# Shaping a minibinder for a STAS/SEC14 domain

The target is a STAS/SEC14 domain-containing protein from Eisenbacteria bacterium: MPVTYALVGPLLKLDLEGHYRPKDIVAQFLAGLADPSCPNRVALLLDVTRSESLETRAPHEIRRIAQFLGPYHARIGGRCAVVARTDVHFGLSKMGSVYSEAVGVRAAVFRDCKSALDWLGVQSEV

The starting binder is an 80-residue helical protein: SSEDERLIRRAIRESDRLERKYERGEISDERFSDLHFKLGPIVDAFKQIMKSSPEERERKIERFFEINRPQLRKLLDELA

This is the structural model for those sequences.
Amino acid sequence: MPVTYALVGPLLKLDLEGHYRPKDIVAQFLAGLADPSCPNRVALLLDVTRSESLETRAPHEIRRIAQFLGPYHARIGGRCAVVARTDVHFGLSKMGSVYSEAVGVRAAVFRDCKSALDWLGVQSEV
Amino acid sequence: SSEDERLIRRAIRESDRLERKYERGEISDERFSDLHFKLGPIVDAFKQIMKSSPEERERKIERFFEINRPQLRKLLDELA
Repeated sequence: MPVTYALVGPLLKLDLEGHYRPKDIVAQFLAGLADPSCPNRVALLLDVTRSESLETRAPHEIRRIAQFLGPYHARIGGRCAVVARTDVHFGLSKMGSVYSEAVGVRAAVFRDCKSALDWLGVQSEV
Repeated sequence: SSEDERLIRRAIRESDRLERKYERGEISDERFSDLHFKLGPIVDAFKQIMKSSPEERERKIERFFEINRPQLRKLLDELA
């Protein structure tokens, strides 16, 4: 599956890989929250480093993804970390972070997973 | 619950109805994209949960409605 979730302690990690629709991200997010092992409050991380779809997204598509989190802001502690390697992915993710502010979600974009986990306050697994 | 069952059945029907209205030209591209994007992923998440094993499915459904019931009610009221 091109969009998957993993739960590791307090972390809900979405891996966006290859080709997927914007709505597939949200569906996996919601499936992750519904997982019986998911705590009531998660640290949310989006890894877009292997996405082949993000670079083709229109701004309104990025807005919809970012703003969908609004109703769920309490369950993610009001924060979302994004891991992006390329300049294009980084810039598009920064655009998303502007949209998420409008719905009470502070998003931050990082070039590596460790920095994102540090910002979320999640200890790295060995 | 019977309320949750009615809620999701209505959500599925409204998602399908929205697609038909769009195909017939009864709503704009922008309105269809906005409404479909809000409701569609919730319906898709429910359908994914229904593919779970019988042992896991009941708990996932319970959590699904705990998480999504307020948003489903809001969206369906807006579509009414």

The site is a largely helical face of the target. Binder helix 2 runs along target Pro22, Lys23, Val26 and Leu30 and reaches Arg64. Binder helix 3 meets target Leu33, Ala34, the following loop, Tyr72 and Arg75.

All structures and outcomes here are computed, and none has been tested by experiment. Each variant is compared with the parent sequence, meaning the best design so far. Substitutions are always in the binder.

## Helix 2 near target Pro22 and Val26

Q: What happens on changing phenylalanine 37 to valine?

A: Predicted affinity decreases sharply. Phe37 lies against target Pro22, Lys23, Val26, Arg64 and Ile65, whereas the variant has no reliable docked arrangement. In this parent sequence, the ring may fill space that valine cannot reach.

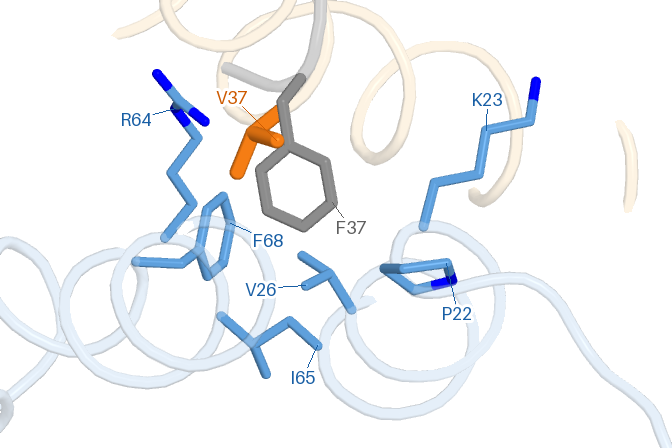
Phenylalanine 37 to valine near target Pro22, Val26 and Arg64, with the old side chain gray, the new one orange and target residues blue. In every panel, a dashed line is a polar contact in that particular model; the discussion ignores those that don't recur across predictions.

Q: How does phenylalanine 37 to histidine fare alongside isoleucine 67 to valine?

A: The calculation strongly disfavors the pair and cannot place the binder with confidence. Histidine brings a more polar ring to the Phe37 patch, while valine shortens a helix 3 side chain that meets target Leu33, Tyr72 and Arg75. Either could be responsible.

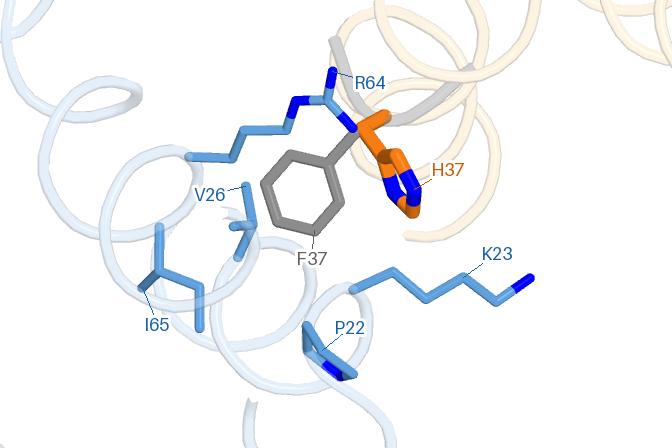
Phenylalanine 37 to histidine, with target Pro22, Val26 and Ile65.

Q: What about phenylalanine 37 to leucine with isoleucine 67 to methionine?

A: This is expected to reduce affinity greatly, and the docking is again uncertain. Both positions stay hydrophobic, so greasiness alone seems insufficient at one or both. The starting design remains the parent sequence.

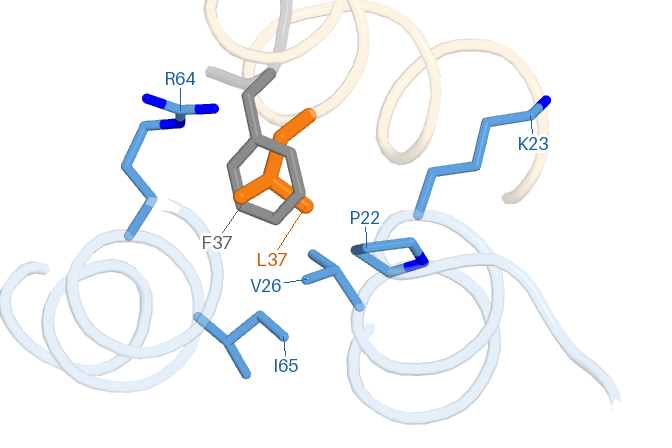
Phenylalanine 37 to leucine, with target Pro22, Val26 and Arg64.

Q: What follows from proline 41 to glycine?

A: The modelled interaction gets much stronger. Pro41 rests on target Lys23 and Val26, while Gly41 only grazes these and Ala27. Elsewhere, binder Ala45 gains contact with target Ala27 and binder Asn68 with target Leu30, although binder Asp44 nears the similarly charged target Asp24. Proline lacks the backbone NH used in helical hydrogen bonding, so removing its ring may let helix 2 settle closer. Gly41 joins the parent sequence.

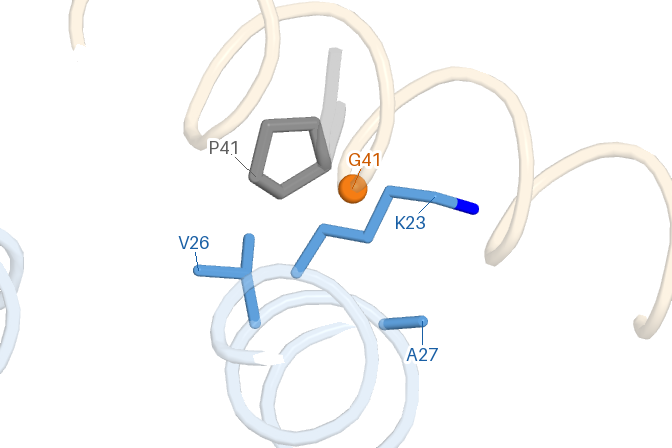
Proline 41 to glycine, with target Lys23, Val26 and Ala27.

## Helix 3 near target Leu33 and Tyr72

Q: How does isoleucine 67 to leucine compare?

A: Predicted affinity decreases. Leu67 keeps target Leu33 and Tyr72 but trades Arg75 for Leu30, and binder Arg63 adds contacts with target Asp35 and Pro36. Since the two side chains are isomers, the position of the branch probably matters.

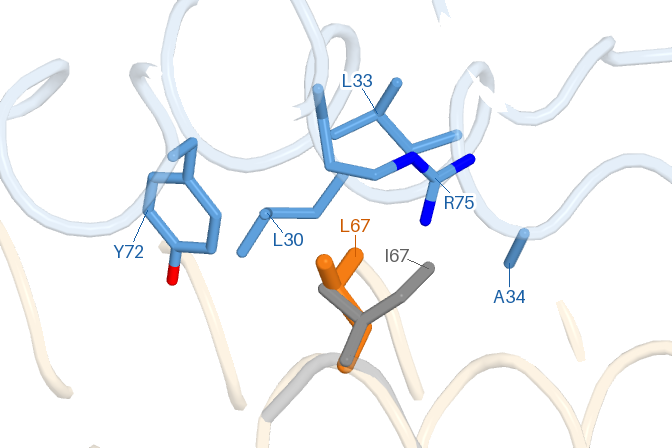
Isoleucine 67 to leucine, with target Leu30, Leu33, Tyr72 and Arg75.

Q: And isoleucine 67 to lysine?

A: This is predicted to diminish binding severely, and no dependable complex emerges. Lysine would put a positive charge against nonpolar target Leu33 and close to positive target Arg75, a likely double penalty. Ile67 stays.

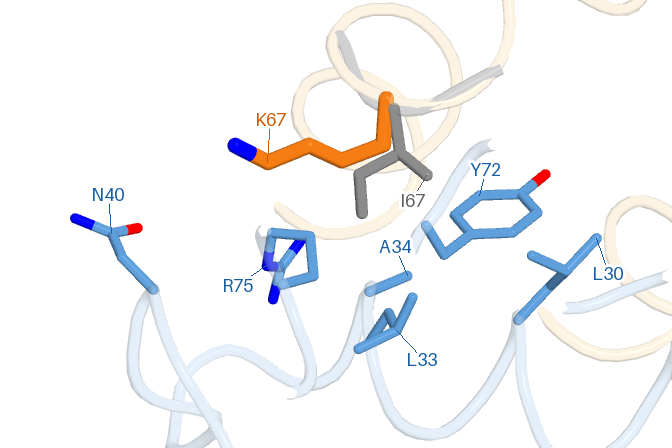
Isoleucine 67 to lysine, with target Leu33, Tyr72 and Arg75.

## Along helix 2 and its flanks

Q: What is the effect of phenylalanine 37 to threonine with glutamate 56 to glutamine?

A: The pair is expected to enhance affinity. Phe37 here contacts target Pro22, Val26, Arg64, Ile65 and Phe68, while Thr37 keeps only Pro22. Binder residue 56 has no lasting target contact in either form. The contacts do not explain the gain, though a smaller residue 37 may become acceptable once Pro41 is gone. Both substitutions are carried forward.

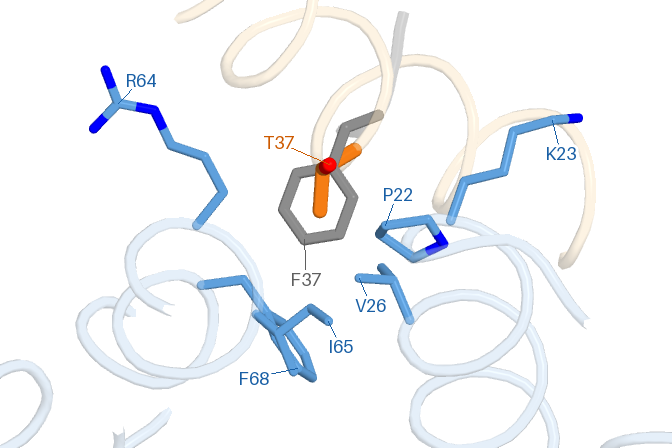
Phenylalanine 37 to threonine, with target Pro22, Val26, Arg64 and Phe68.

Q: What comes of histidine 36 to threonine with glutamate 66 to alanine?

A: Predicted affinity is essentially unchanged. Thr36 only brushes target Arg21 and Lys23, where His36 leans on Lys23, and Ala66 loses a faint contact with target Arg75. Binder Glu19 and Phe32 pick up target Arg21, perhaps compensating. Neither substitution is kept.

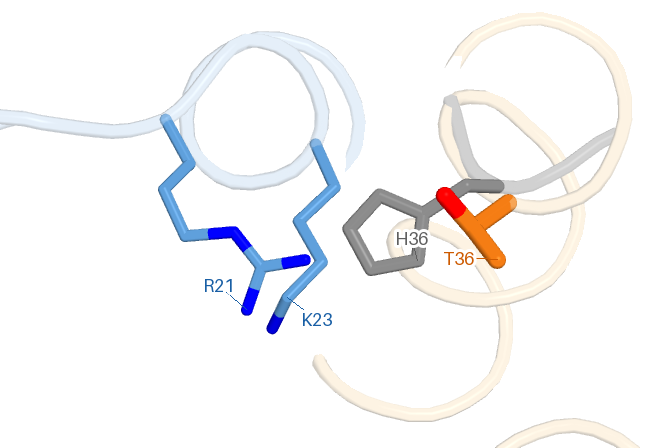
Histidine 36 to threonine, with target Arg21 and Lys23.

Q: How does the binder respond to glycine 40 to arginine with isoleucine 42 to arginine?

A: The modelled interaction gets weaker. Arg40 presses on target Lys23, which glycine hardly reaches, and Arg42 retains target Leu30 while adding a hydrogen bond to Tyr72. However, binder Ala45 loses target Leu30, and binder Ile67 loses target Tyr72 and Arg75. The long, charged side chains may displace more useful packing than they add.

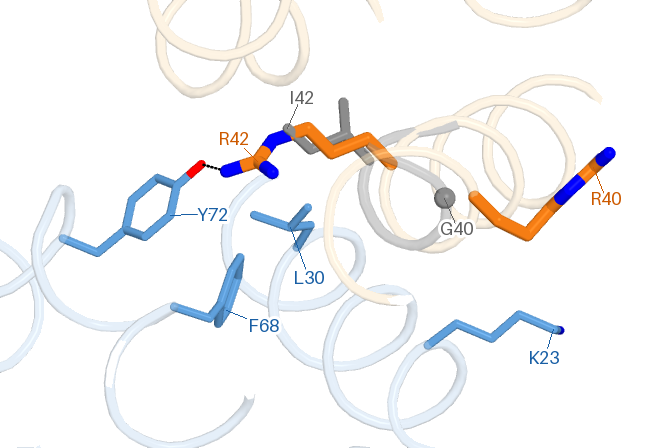
Glycine 40 to arginine and isoleucine 42 to arginine, with target Lys23, Leu30 and Tyr72.

Q: What does alanine 45 to threonine do together with glutamine 48 to arginine?

A: Predicted affinity decreases steeply. Ala45 sits against target Ala27 and Leu30; Thr45 hydrogen-bonds to the Ala27 backbone and contacts Leu30 and Ala31. Arg48 gives up glutamine's hydrogen bond to target Gln28 and merely skims it and Met1. Binder Arg63 also approaches target Arg75, a like charge. Crowding at 45 or the lost bond at 48 could be the cause.

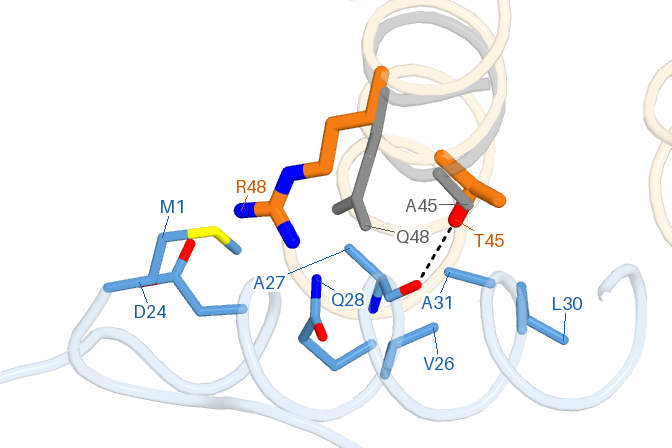
Alanine 45 to threonine and glutamine 48 to arginine, with target Ala27, Gln28, Leu30 and Ala31.

Q: Where does threonine 37 to valine, with methionine 50 to glutamine, leave the design?

A: The calculation rates it about level with the parent sequence, which stands. Val37 contacts target Arg64 instead of Pro22, and binder residue 50 makes no consistent contact either way. Valine, so costly in the starting design, is tolerated here, suggesting that the needs of position 37 depend on its surroundings, plausibly residue 41.

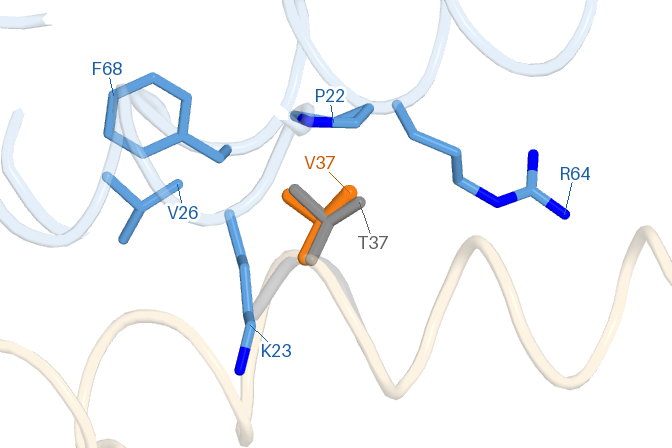
Threonine 37 to valine, with target Pro22 and Arg64.

## The rim near target Pro36 and Arg64

Q: What is the result of arginine 59 to methionine?

A: The modelled interaction holds roughly steady. Both side chains lie on target Pro36, although binder Ala45 loses target Leu30 in the variant. The contact at 59 probably uses the hydrocarbon stem more than the charge. Arg59 remains.

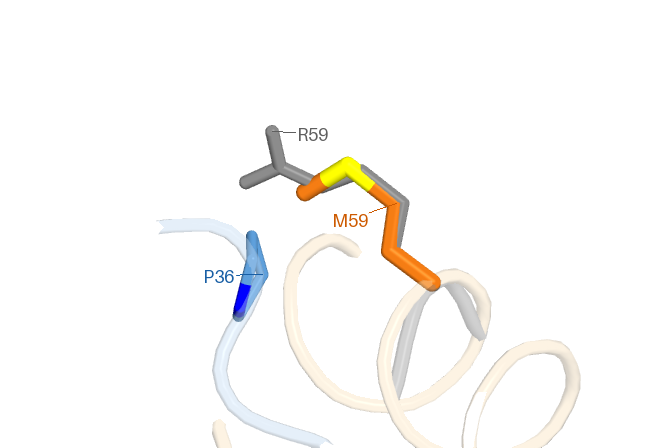
Arginine 59 to methionine, with target Pro36.

Q: And of aspartate 34 to glutamine?

A: Predicted affinity stays about the same. Gln34 still touches target Arg64 but loses the salt bridge, while binder Lys38 gains contact with target Phe68. The ion pair may be worth little, or the new contact may offset its loss. Asp34 is retained.

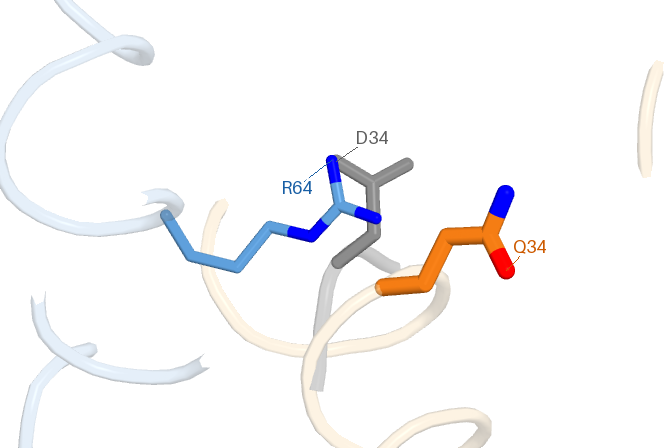
Aspartate 34 to glutamine, with target Arg64.

## Across the binder's three helices

Q: How does threonine 37 to leucine perform with isoleucine 49 to tryptophan?

A: The calculation disfavors this variant. Leu37 adds target Val26 and Arg64 to Pro22. Where Ile49 scarcely reaches target Ala34, Trp49 covers Ala31, Ala34 and Asp35 and hydrogen-bonds to the Ala31 backbone. Yet binder Arg63 loses its hydrogen bond to the target Ala34 backbone and nears target Arg75. The added bulk may disturb that anchor.

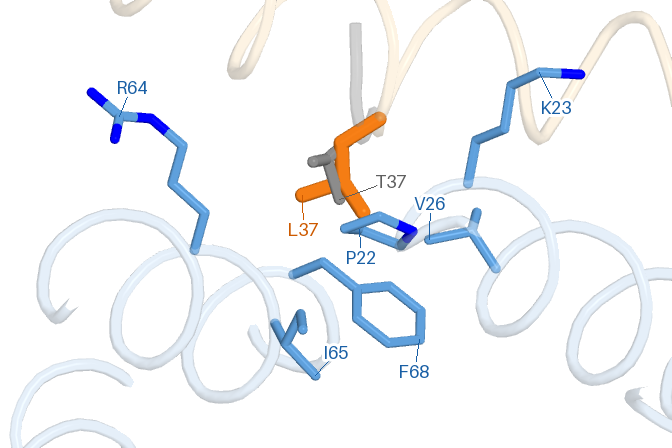
Threonine 37 to leucine, with target Pro22, Val26 and Arg64.

Q: What happens with glutamate 19 to arginine, in helix 1?

A: It is expected to reduce affinity. Neither residue holds a steady target contact, so direct contacts give no explanation. One possibility is longer-range repulsion from target Arg21 and Lys23. Glu19 stays.

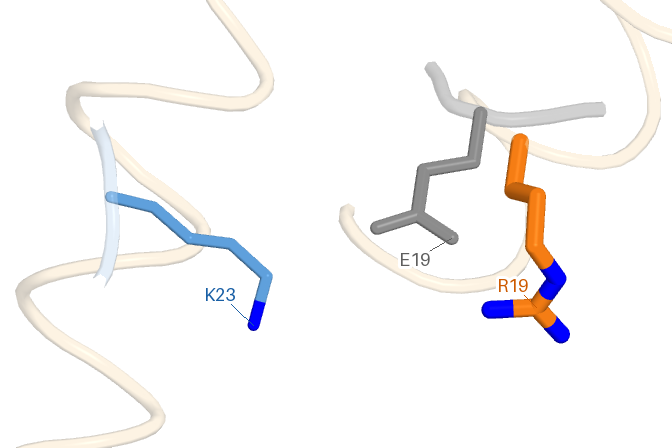
Glutamate 19 to arginine, with target Lys23.

Q: What about phenylalanine 64 to tyrosine with isoleucine 67 to arginine?

A: The modelled interaction gets far weaker, with no trustworthy placement of the binder. Phe64 only just reaches target Ala34, while Ile67 nestles against target Leu33, Tyr72 and Arg75. The earlier lysine variant makes the positive charge at 67 a suspect, but tyrosine's added hydroxyl may contribute.

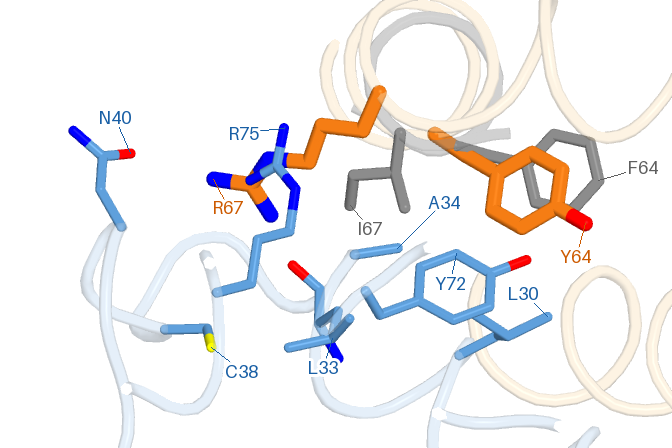
Isoleucine 67 to arginine and phenylalanine 64 to tyrosine, overlaid on the parent sequence's pose, with target Leu33, Ala34, Tyr72 and Arg75.

Q: How does threonine 37 to aspartate fare with alanine 45 to glutamate?

A: The pair is predicted to diminish binding drastically, and the docking becomes uncertain. Thr37 faces target Pro22, and Ala45 faces target Ala27 and Leu30. Carboxylates are costly to strip of water and probably suit such nonpolar surfaces poorly, though the two effects cannot be separated.

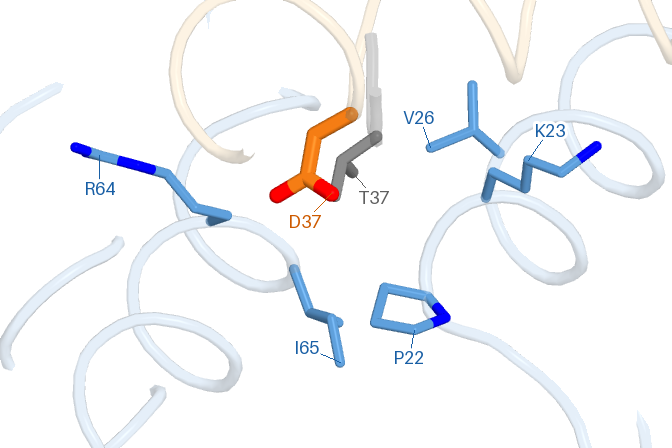
Threonine 37 to aspartate, overlaid on the parent sequence's pose, with target Pro22, Val26 and Arg64.

Q: What follows from lysine 38 to methionine with isoleucine 42 to leucine?

A: Predicted affinity increases. Lys38 makes only glancing contact with target Val26, whereas Met38 fits against Val26, Phe68 and Tyr72. Leu42 keeps isoleucine's contact with target Leu30. Binder Glu19 and Asp34 gain salt bridges to target Arg21 and Arg63 respectively, while binder Asn68 loses target Leu30. An uncharged, flexible chain plausibly suits the aromatic patch, but neither substitution is tested alone. Both are kept.

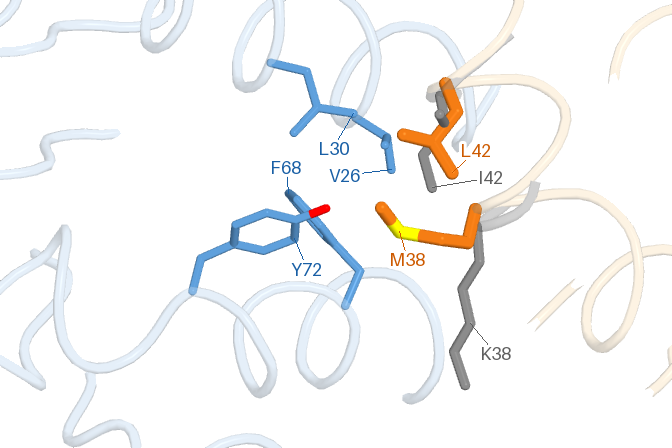
Lysine 38 to methionine and isoleucine 42 to leucine, with target Val26, Leu30, Phe68 and Tyr72.

## The complete interface

That variant is the best overall. It carries Thr37, Met38, Gly41, Leu42 and Gln56, has a confidently modelled interface, and is strongly favored by the calculation over the starting design.

Its sequence is: SSEDERLIRRAIRESDRLERKYERGEISDERFSDLHTMLGGLVDAFKQIMKSSPEQRERKIERFFEINRPQLRKLLDELA

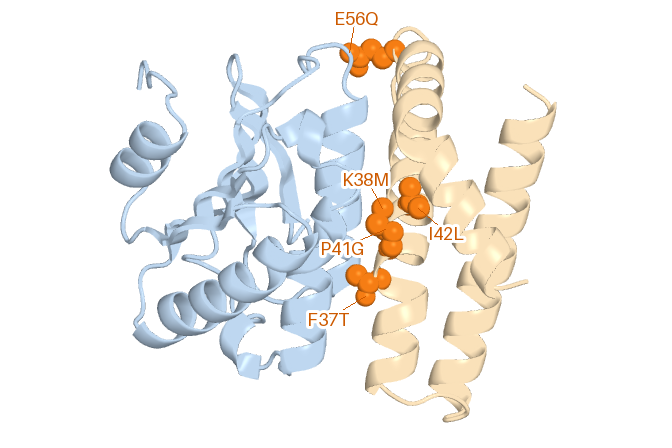
The final complex, with the target pale blue, the binder pale orange and side chains that differ from the start as orange spheres.

## What this target wants

The predictions favor a close, largely nonpolar fit along binder helix 2. Glycine in place of proline at 41 is the clearest gain. Met38 and Leu42 together cover target Val26, Leu30, Phe68 and Tyr72, and small Ala45 lies against target Ala27 and Leu30. With Gly41 present, compact, uncharged threonine or valine serves at 37.

On binder helix 3, the predictions favor isoleucine at 67, where even leucine falls short. Binder Arg63 hydrogen-bonds to the target backbone at Leu33, Ala34, Asp35 and Cys38, and binder Gln48 and Asn68 bond to target Gln28 and Tyr72. These look worth preserving, although none is substituted alone. At the rim, the calculation prefers glutamate to arginine at binder position 19, while 34 and 59 tolerate the neutral replacements tried.

The predictions argue against positive charge at 67 and, less decisively because the substitutions come in pairs, against arginines at 40 and 42, acids at 37 and 45, and extra bulk at 45, 48 and 49. New contacts are not enough when they come at the expense of existing packing and hydrogen bonds.